Scientist: The target is a thioredoxin-like fold domain-containing protein from Actinomycetota: MSSYLLDKESEELLIAVIKNDCPTCQLLIPTLDNLGKAGKVTVVLQDEIDFPSEADWVIDDKELEVSWNLNLDSVPTLLHFKNGREIERTVGWSREEWRKITGDSTLGDDLPEFKPG

The starting antibody Fv, numbered sequentially along each chain, is: VH: DVQLQESGPSLVKPSQTLSLTCSVTGDSVRIKSWSWIRKFPGNRLEYMGFVDQTGRTEYNPSLKSRISITRDTSKNQYYLDLNSVTTEDTATYYCANDPLDYWGQGTLVTVSA VL: DIVLTQSPATLSVTPGNSVSLSCRASQSVGYLLHWYQQKSHESPRLLIKYASTLESGIPSRFSGSGSGTDFTLSINSVETEDFGMYFCQQDRYSLSTFGGGTKLEIK

Modelled complex:
């Protein structure tokens, strides 16, 4: 188990990883901000992307330590952890997959059905 | 540095299948999404479709039953097959990453008897 | 399907003058609108991304503005190497679309 995940969290944790030069990441910023404010997601920033919130659930990862430990090859990536274990992940935006992972059946009504990472 | 290179025939007969290869260096076909675009005579660009990191594809509706985009992650290549071509498919074909900031040099394919 | 309408179709300009090229989207694309230049016998070259961000290595005489449905590419003091085709491209949806292009030519 990664110790940084255990230090932060309840039994369940959703992590979204994004970067600046990533169209799908840019598309998702408002959605991620709303999810984070609702306590549903932790957002990890790989670089100097302009994210609207500064909060405990917004992680600066410009050194890419978190990203490397998560074996990330592409962004955006949404990861679901339970009891410190990764259960699933999805790369890019998929309304169906993001609704399944977040448990929010209304998520992304104004977004396209898909956008790859 | 990312480089993309198209290869394939420059002449295809009507009703046949146009098959092109994109060879990628400096990046991984397996973990990213990759696109095909074409430019017609008269300078019109058409986005043809993509293959993503899971092998999922999406195609321009104007081409949907004729187009196939596939990949071979062991060779770091991806491919375009366009079936039942006509002279209206004469164009310069480009491969590109998604989100289209790296493009191949393009290959002109002429469809003619 | 998102339609991008570029105007004018052709723009004749004397080098040294400034020009503006328009791209209008049939529905909002936010700021996910990019601009490309294509010269004869070359691949498209990215100039502006996310409506207004200048791509590295592109001269500062190029600039972009707009959001939603109306976008503008501006070229201050056009140089002879700037003549060619200019395309806008939306990137809000899984299938991208291009505008019909504007040809910039010498007056």
């Amino acid at each position: 188990m990664s110790s940084y995940l255990l230090d932060k969290e309840s039994e369940e944790l959703l992590i979204a990883v994004i970067k600046n030069d990533c169209p799908t990441c840019q598309l998702l910023i408002p959605t991620l901000d709303n999810l984070g404010k609702a306590g549903k997601v932790t957002v990890v920033l790989q670089d100097e992307i302009d994210f609207p919130s500064e909060a405990d659930w917004v992680i600066d990862d410009k050194e890419l330590e978190v990203s490397w430990n998560l074996n990330l090859d592409s962004v955006p990536t949404l990861l679901h952890f339970k009891n410190g274990r990764e259960i699933e992940r999805t790369v890019g935006w998929s309304r169906e997959e993001w609704r399944k992972i977040t448990g929010d059946s209304t998520l992304g009504d104004d977004l396209p059905e898909f956008k790859p990472g | 540095d990312v480089q993309l290179q198209e290869s394939g025939p420059s002449l295809v007969k009507p009703s046949q299948t146009l098959s092109l290869t994109c060879s990628v260096t400096g990046d991984s076909v397996r973990i990213k999404s990759w696109s095909w675009i074409r430019k017609f005579p008269g300078n019109r660009l058409e986005y043809m479709g993509f293959v993503d990191q899971t092998g999922r594809t999406e195609y321009n509706p104007s081409l949907k039953s004729r187009i196939s985009i596939t990949r071979d992650t062991s060779k770091n290549q991806y491919y375009l097959d366009l079936n039942s071509v006509t002279t209206e498919d004469t164009a310069t074909y480009y491969c590109a990453n998604d989100p289209l900031d790296y493009w191949g040099q393009g290959t002109l394919v002429t469809v003619s008897a | 399907d998102i339609v991008l309408t570029q105007s004018p179709a052709t723009l004749s300009v004397t080098p040294g003058n400034s020009v503006s090229l328009s791209c209008r989207a049939s529905q909002s694309v936010g700021y996910l609108l990019h601009w490309y230049q294509q010269k004869s016998h070359e691949s498209p070259r990215l100039l502006i991304k996310y409506a207004s961000t200048l791509e590295s290595g592109i001269p500062s005489r190029f600039s972009g503005s707009g959001s939603g449905t109306d976008f503008t590419l501006s070229i201050n003091s056009v140089e002879t190497e700037d003549f060619g085709m200019y395309f806008c491209q939306q990137d809000r949806y899984s299938l991208s679309t291009f505008g019909g292009g504007t040809k910039l030519e010498i007056k």

Colleague: All structures and effects here come from prediction, and real binding may differ.

Scientist: If the starting design acquires light-chain Tyr31→Asn and Ser94→Thr, which way does binding move?

Colleague: Upward, most likely, making this the template for further substitutions. Thr94, in CDR-L3, keeps serine's packing against the target's Phe114 and adds a hydrogen bond to its backbone. Asn31 grazes the target's Gln26, where tyrosine had no steady contact. Either could contribute.

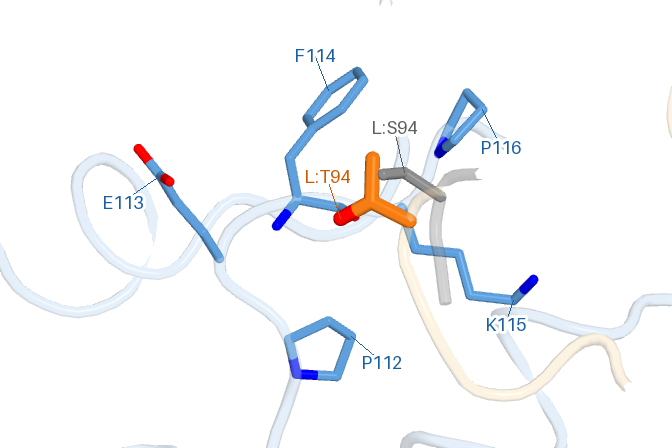
Light-chain Ser94→Thr beside target Phe114, with old side chains gray, new ones orange and target residues blue. Here and below, any dashes link polar atoms that lie close in one sampled model; the text follows the consensus of the predictions, so the two can differ.

Scientist: Is complex formation favoured by heavy-chain Arg56→Tyr with light-chain Leu32→Ile?

Colleague: It is predicted to be strongly disfavoured. In the template, Arg56 lies against the target's Phe114, and Leu32 against its helical Pro23 and Leu27. This design has no reliable pose, so contacts cannot explain the loss.

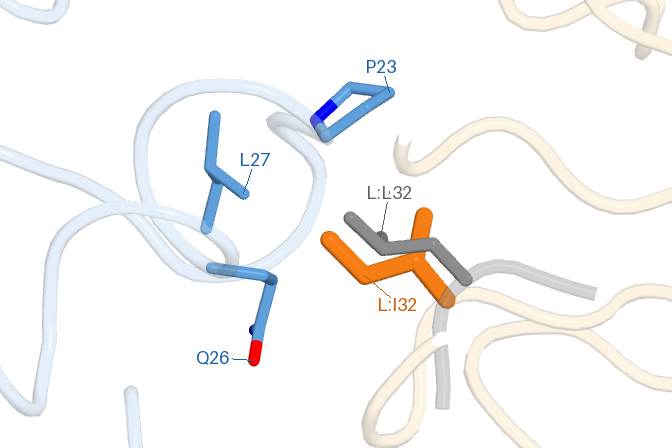
Light-chain Leu32→Ile near target Pro23, Gln26 and Leu27.

Scientist: Is binding preserved, improved or reduced after light-chain Asp91→Glu and Arg92→Gly?

Colleague: Reduced, in the prediction. Glu91 keeps aspartate's contacts with the target's Pro23 and Lys115, adding a salt bridge to the latter. Gly92, however, gives up arginine's packing on target Leu27 and its hydrogen bond to the Asp110 backbone. Light-chain Thr94 also loses its hydrogen bond. These losses may outweigh the new charge pair.

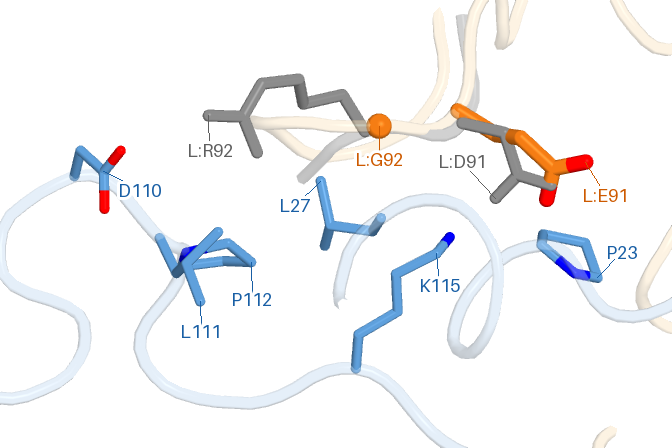
Light-chain Asp91→Glu and Arg92→Gly near target Leu27, Asp110 and Lys115.

Scientist: Where would heavy-chain Asp98→Ala with light-chain Tyr50→Ser take binding?

Colleague: Sharply downward, most likely. Ala98 settles against the target's Pro116, which aspartate only brushed. But Tyr50, in CDR-L2, covers the target's Asp21, Pro23 and Gln26 and hydrogen-bonds to Asp21 and the Cys22 backbone. Serine merely skims Gln26, so losing that broad surface is a plausible cause.

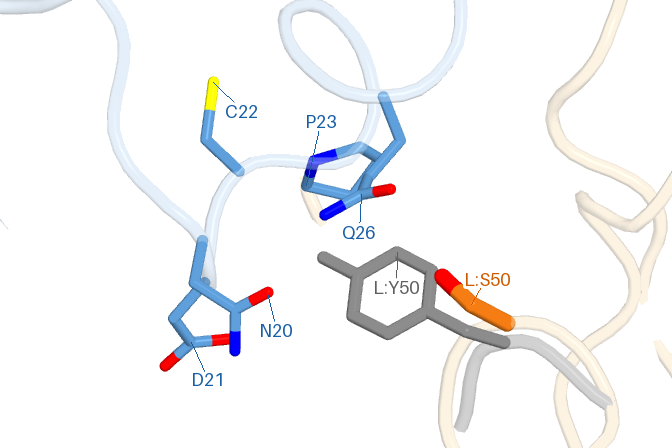
Light-chain Tyr50→Ser beside target Asp21, Pro23 and Gln26.

Scientist: Do heavy-chain Phe50→Ser and light-chain Tyr50→Phe favour the complex?

Colleague: They are expected to disfavour it heavily. The light-chain phenylalanine still covers the target's Asp21, Cys22, Pro23 and Gln26, though without the hydroxyl's hydrogen bonds. The heavy-chain serine, in CDR-H2, loses the ring's hold on target Phe114 and Pro116. This design alone cannot separate the two losses.

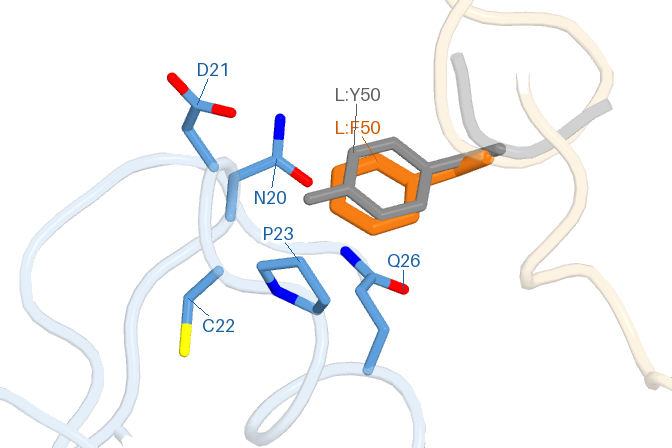
Light-chain Tyr50→Phe beside target Asp21, Cys22, Pro23 and Gln26.

Scientist: How does binding fare with heavy-chain Asp98→Glu and light-chain Thr94→Val?

Colleague: It is predicted to weaken. Glu98 loses even aspartate's faint touch on the target's Pro116. Valine resembles threonine in shape but lacks its hydroxyl, and both the hydrogen bond and the close packing with target Phe114 disappear.

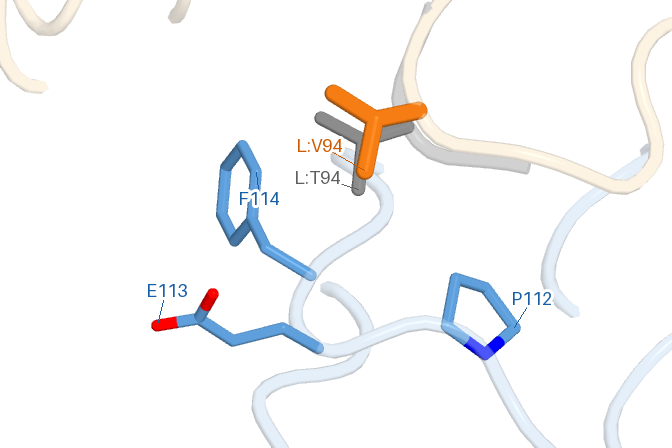
Light-chain Thr94→Val near target Pro112 and Phe114.

Scientist: Suppose the template gains heavy-chain Pro99→Gly and light-chain Thr94→Ala. Which way does binding go?

Colleague: Probably nowhere, and the template stays. Gly99 drops proline's contact with the target's Pro23. Ala94 loses the hydrogen bond but still rests on target Phe114, while light-chain Tyr93 picks up target Pro112. That hydrogen bond therefore seems dispensable here.

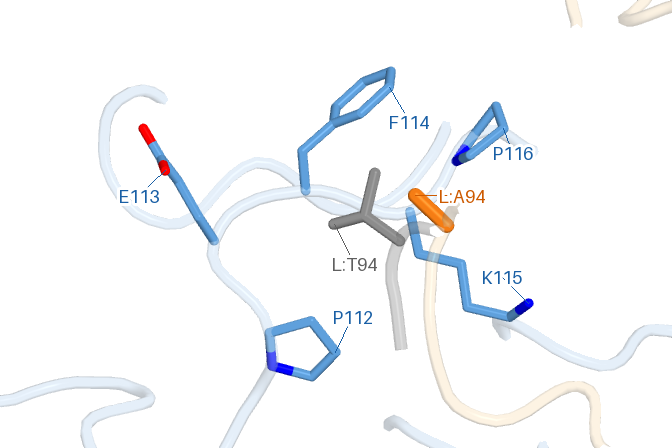
Light-chain Thr94→Ala beside target Pro112 and Phe114.

Scientist: Is the complex favoured or disfavoured by heavy-chain Asp98→Tyr and Pro99→Tyr?

Colleague: Favoured, by prediction, and this becomes the template. Where aspartate hardly reached the target's Pro116, Tyr98 packs against both Pro116 and Lys115, hydrogen-bonding to the lysine. Tyr99 extends proline's contact with target Pro23 to Cys22 and Gly117. Aromatic rings stack well on prolines, and this CDR-H3 pair appears to bridge two target segments.

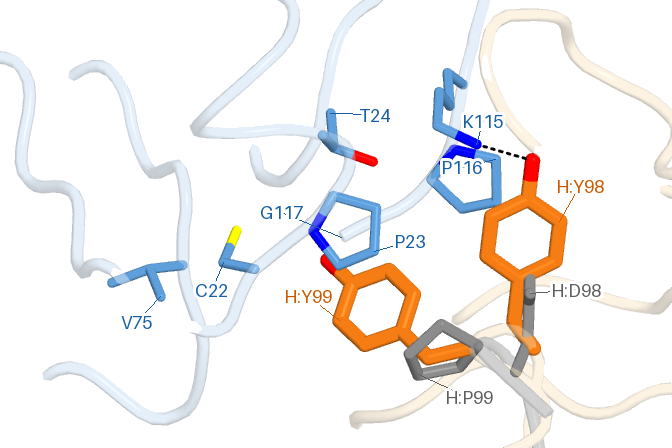
Heavy-chain Asp98→Tyr and Pro99→Tyr among target Cys22, Pro23, Lys115, Pro116 and Gly117.

Scientist: Do heavy-chain Ile31→Glu and Ser33→Ile preserve, improve or reduce binding?

Colleague: They are expected to roughly preserve it, leaving the template unchanged. In CDR-H1, Glu31 abandons isoleucine's contact with the target's Asp73, a like charge. Ile33 keeps serine's contact with target Pro116 and also reaches Gly117. Gains and losses may cancel.

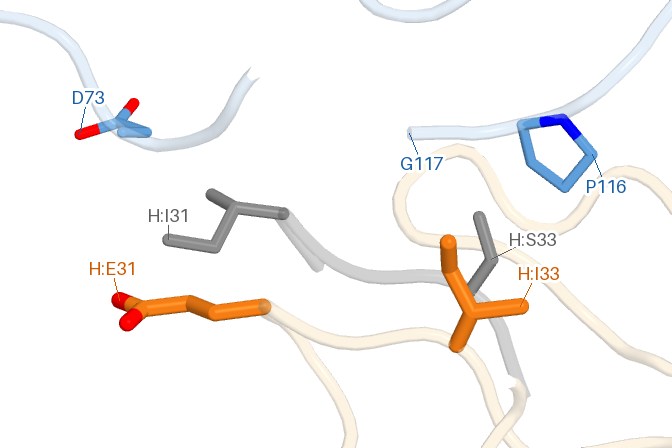
Heavy-chain Ile31→Glu and Ser33→Ile near target Asp73, Pro116 and Gly117.

Scientist: Which direction does binding take with heavy-chain Glu58→Asp and light-chain Leu32→His?

Colleague: Steeply downward, in all likelihood. The shorter Asp58 no longer reaches the target's Phe114. His32 keeps target Leu27 but trades Pro23 for Pro112 and a hydrogen bond to the Asp110 backbone. The pose shifts, and light-chain Lys49 and Tyr50 lose contacts with target Asp21, which may be part of the cost.

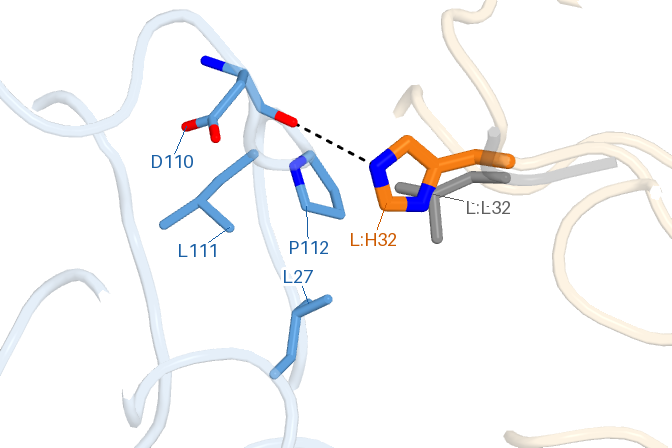
Light-chain Leu32→His near target Leu27, Asp110 and Pro112, with the old binder laid onto the new pose.

Scientist: Would heavy-chain Phe50→Met with light-chain Tyr50→Phe favour complex formation?

Colleague: The prediction says yes, and this is now the template. Methionine, flexible and hydrophobic, retains the packing on the target's Phe114 and Pro116. Light-chain Phe50 again covers target Asp21, Cys22, Pro23 and Gln26 without hydrogen bonds. The contacts don't explain the gain, but they suggest that heavy-chain serine caused the earlier drop, albeit on a different template.

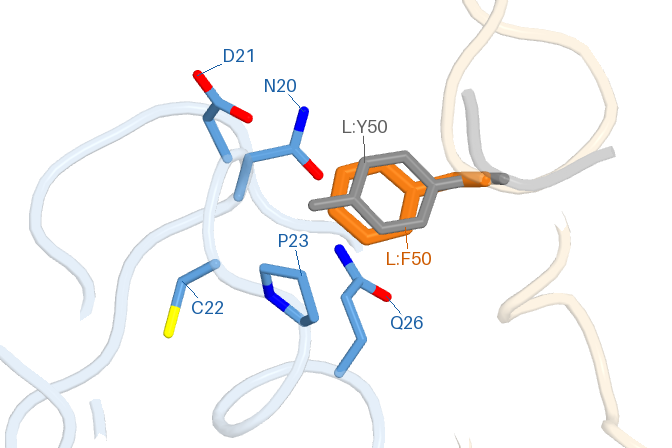
Light-chain Tyr50→Phe next to target Asp21, Cys22, Pro23 and Gln26.

Scientist: What becomes of binding after heavy-chain Ile31→Gly and Ser33→Phe?

Colleague: It is predicted to fall greatly. Gly31 lets go of the target's Asp73. Phe33 touches target Pro116 as serine did, but heavy-chain Met50 and Asp52 lose that proline. Since the Asp73 contact was lost before without a net cost, crowding by the ring is a reasonable suspect, as is glycine loosening the loop.

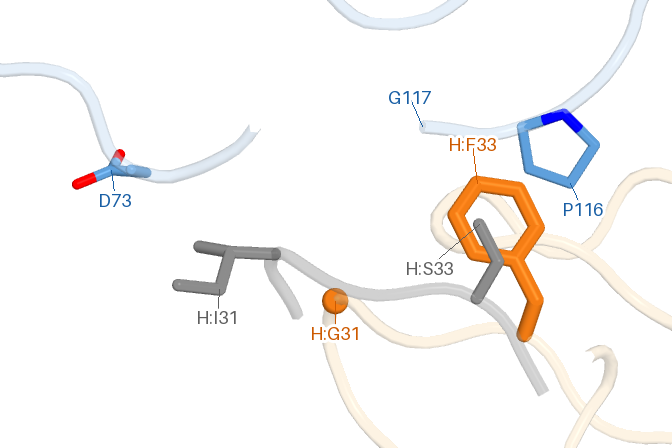
Heavy-chain Ile31→Gly and Ser33→Phe near target Asp73 and Pro116.

Scientist: If the template takes heavy-chain Tyr99→Pro and light-chain Arg92→Tyr, where does binding head?

Colleague: Downward, probably. Tyr92 reproduces arginine's contacts with the target's Leu27 and Asp110 and adds Pro112. Pro99 holds target Pro23 but surrenders Cys22 and Gly117, and heavy-chain Tyr98 stops packing against target Lys115. The two heavy-chain tyrosines may support each other.

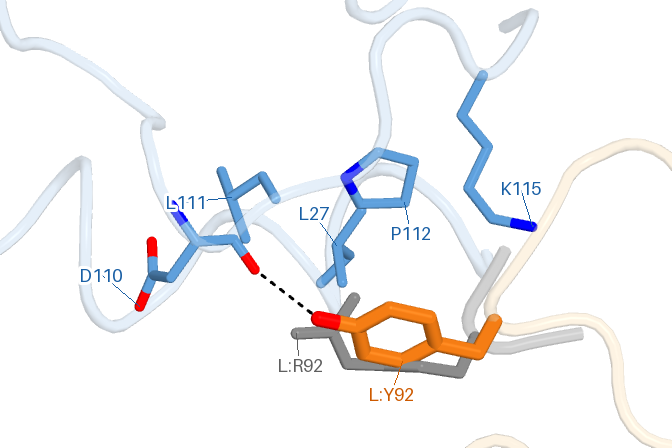
Light-chain Arg92→Tyr beside target Leu27, Asp110 and Pro112.

Scientist: Is association favoured by heavy-chain Tyr98→Trp and light-chain Tyr93→Ala?

Colleague: It is modelled as disfavoured. Trp98 stays on the target's Pro116 and hydrogen-bonds to its backbone, but leaves Lys115. Ala93 loses the backbone hydrogen bond to that same lysine. Both substitutions loosen the grip on Lys115, a possible explanation.

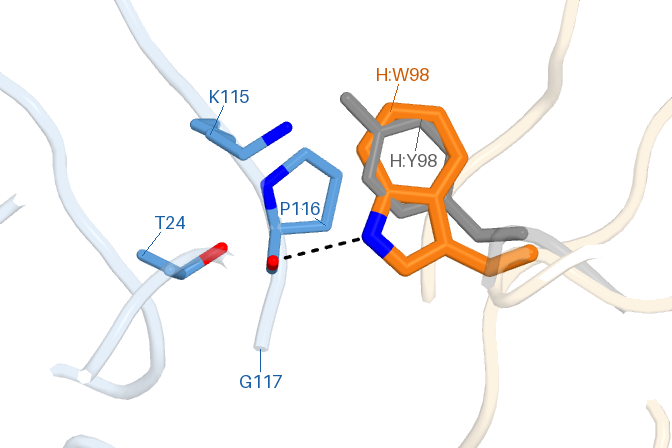
Heavy-chain Tyr98→Trp near target Lys115 and Pro116.

Scientist: Is binding maintained following heavy-chain Ser33→Asn and light-chain Leu32→Val?

Colleague: No, a reduction is expected. Asn33 keeps the target's Pro116 and adds a hydrogen bond to the Gly117 backbone. The shorter Val32 reaches target Pro23 but not Leu27, and heavy-chain contacts with target Asp73, Ser74 and Val91 also go. Leucine may be better shaped to span this helix.

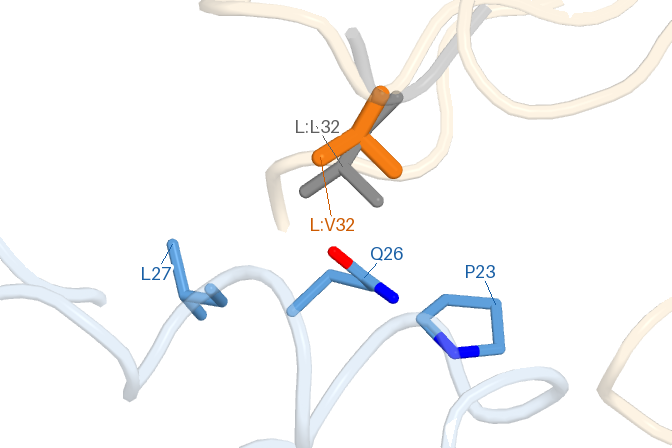
Light-chain Leu32→Val beside target Pro23 and Leu27.

Scientist: Which way would heavy-chain Tyr98→Thr and light-chain Asp91→Glu push binding?

Colleague: Down, most likely. Glu91 again adds a salt bridge to the target's Lys115. Thr98, though, loses tyrosine's packing and hydrogen bond there and only brushes Pro116. The charge pair seems unable to replace the ring.

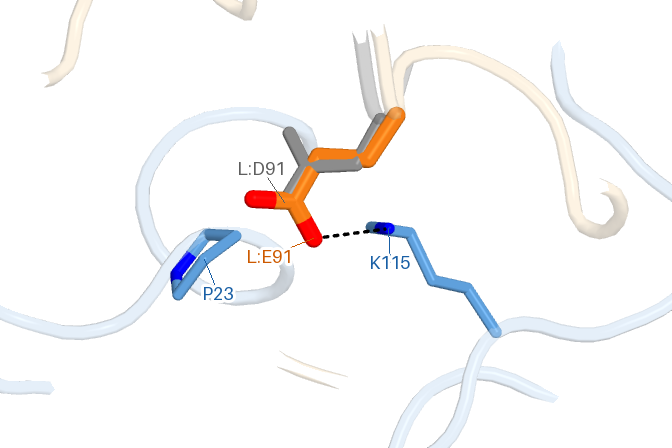
Light-chain Asp91→Glu near target Pro23 and Lys115.

Scientist: Do heavy-chain Tyr98→Val and light-chain Phe50→Met favour or disfavour the complex?

Colleague: They strongly disfavour it, according to the prediction. Val98 retains the target's Pro116 but not Lys115. Light-chain Met50 keeps target Asp21 and Gln26 but uncovers Cys22 and Pro23. A flexible chain may be a poor stand-in for a flat ring here.

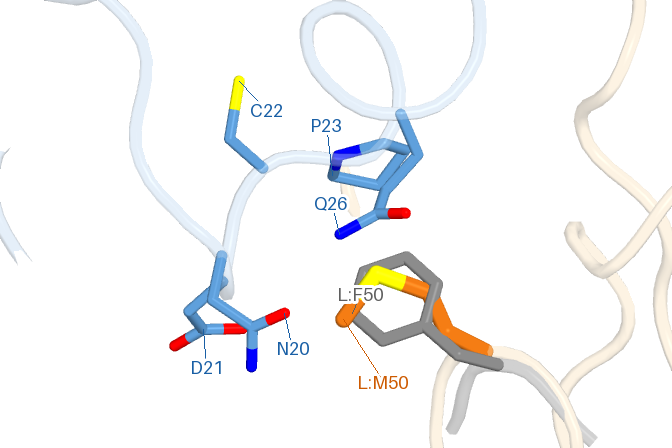
Light-chain Phe50→Met beside target Asp21, Cys22, Pro23 and Gln26.

Scientist: Is binding preserved, improved or reduced with heavy-chain Tyr98→Phe and light-chain Arg92→Gly?

Colleague: Reduced, as modelled. Phe98 still packs against the target's Lys115 and Pro116 but cannot make the hydroxyl's hydrogen bond. Gly92 again forfeits the hold on target Leu27 and Asp110. Either loss could be responsible.

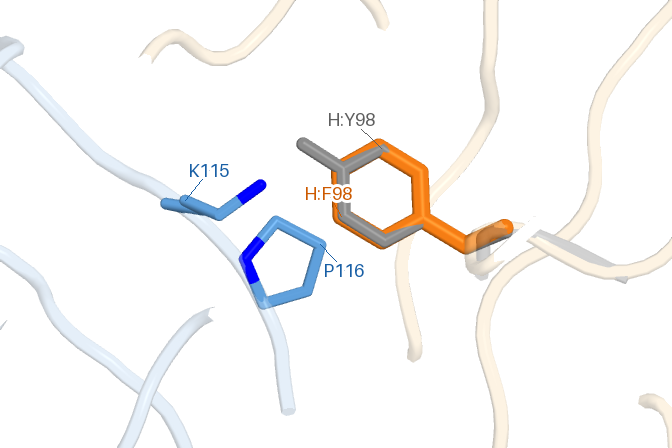
Heavy-chain Tyr98→Phe beside target Lys115 and Pro116.

Scientist: Which design is best overall?

Colleague: The one carrying heavy-chain Phe50→Met, Asp98→Tyr and Pro99→Tyr with light-chain Tyr31→Asn, Tyr50→Phe and Ser94→Thr. It has a confident pose and is predicted to bind far better than the start: VH: DVQLQESGPSLVKPSQTLSLTCSVTGDSVRIKSWSWIRKFPGNRLEYMGMVDQTGRTEYNPSLKSRISITRDTSKNQYYLDLNSVTTEDTATYYCANYYLDYWGQGTLVTVSA VL: DIVLTQSPATLSVTPGNSVSLSCRASQSVGNLLHWYQQKSHESPRLLIKFASTLESGIPSRFSGSGSGTDFTLSINSVETEDFGMYFCQQDRYTLSTFGGGTKLEIK

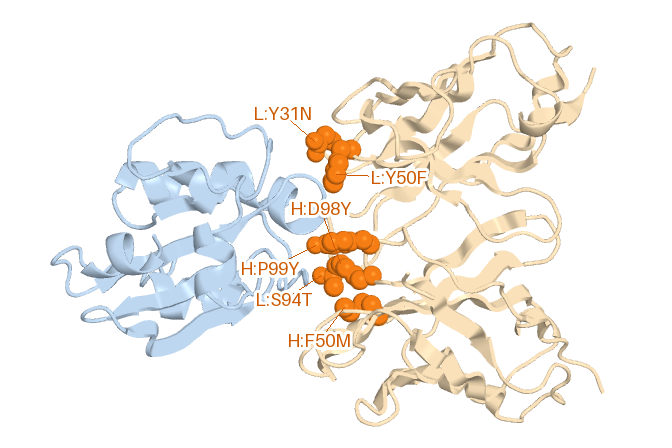
The final complex, with the target pale blue, the binder pale orange and side chains that differ from the start as orange spheres.

Scientist: What does this target want from a binder?

Colleague: The predictions favour close packing on two patches, though paired substitutions leave individual credit uncertain. At the target's Phe114, Lys115 and Pro116, they favour tyrosine at heavy-chain 98, a sizeable hydrophobic residue such as methionine at heavy-chain 50, and a small one such as threonine at light-chain 94. Heavy-chain Arg56 and Glu58 also flank Phe114.

From the target's Asp21 to Leu27, they favour an aromatic ring at light-chain 50, with no hydroxyl required, leucine at light-chain 32 and a long side chain such as arginine at light-chain 92. Light-chain Lys49 pairs with Asp21, and heavy-chain Tyr99 links the patches.

They argue against serine at either position 50, glycine at light-chain 92, a bulky ring at heavy-chain 33, and giving up packing in exchange for a salt bridge to the target's Lys115.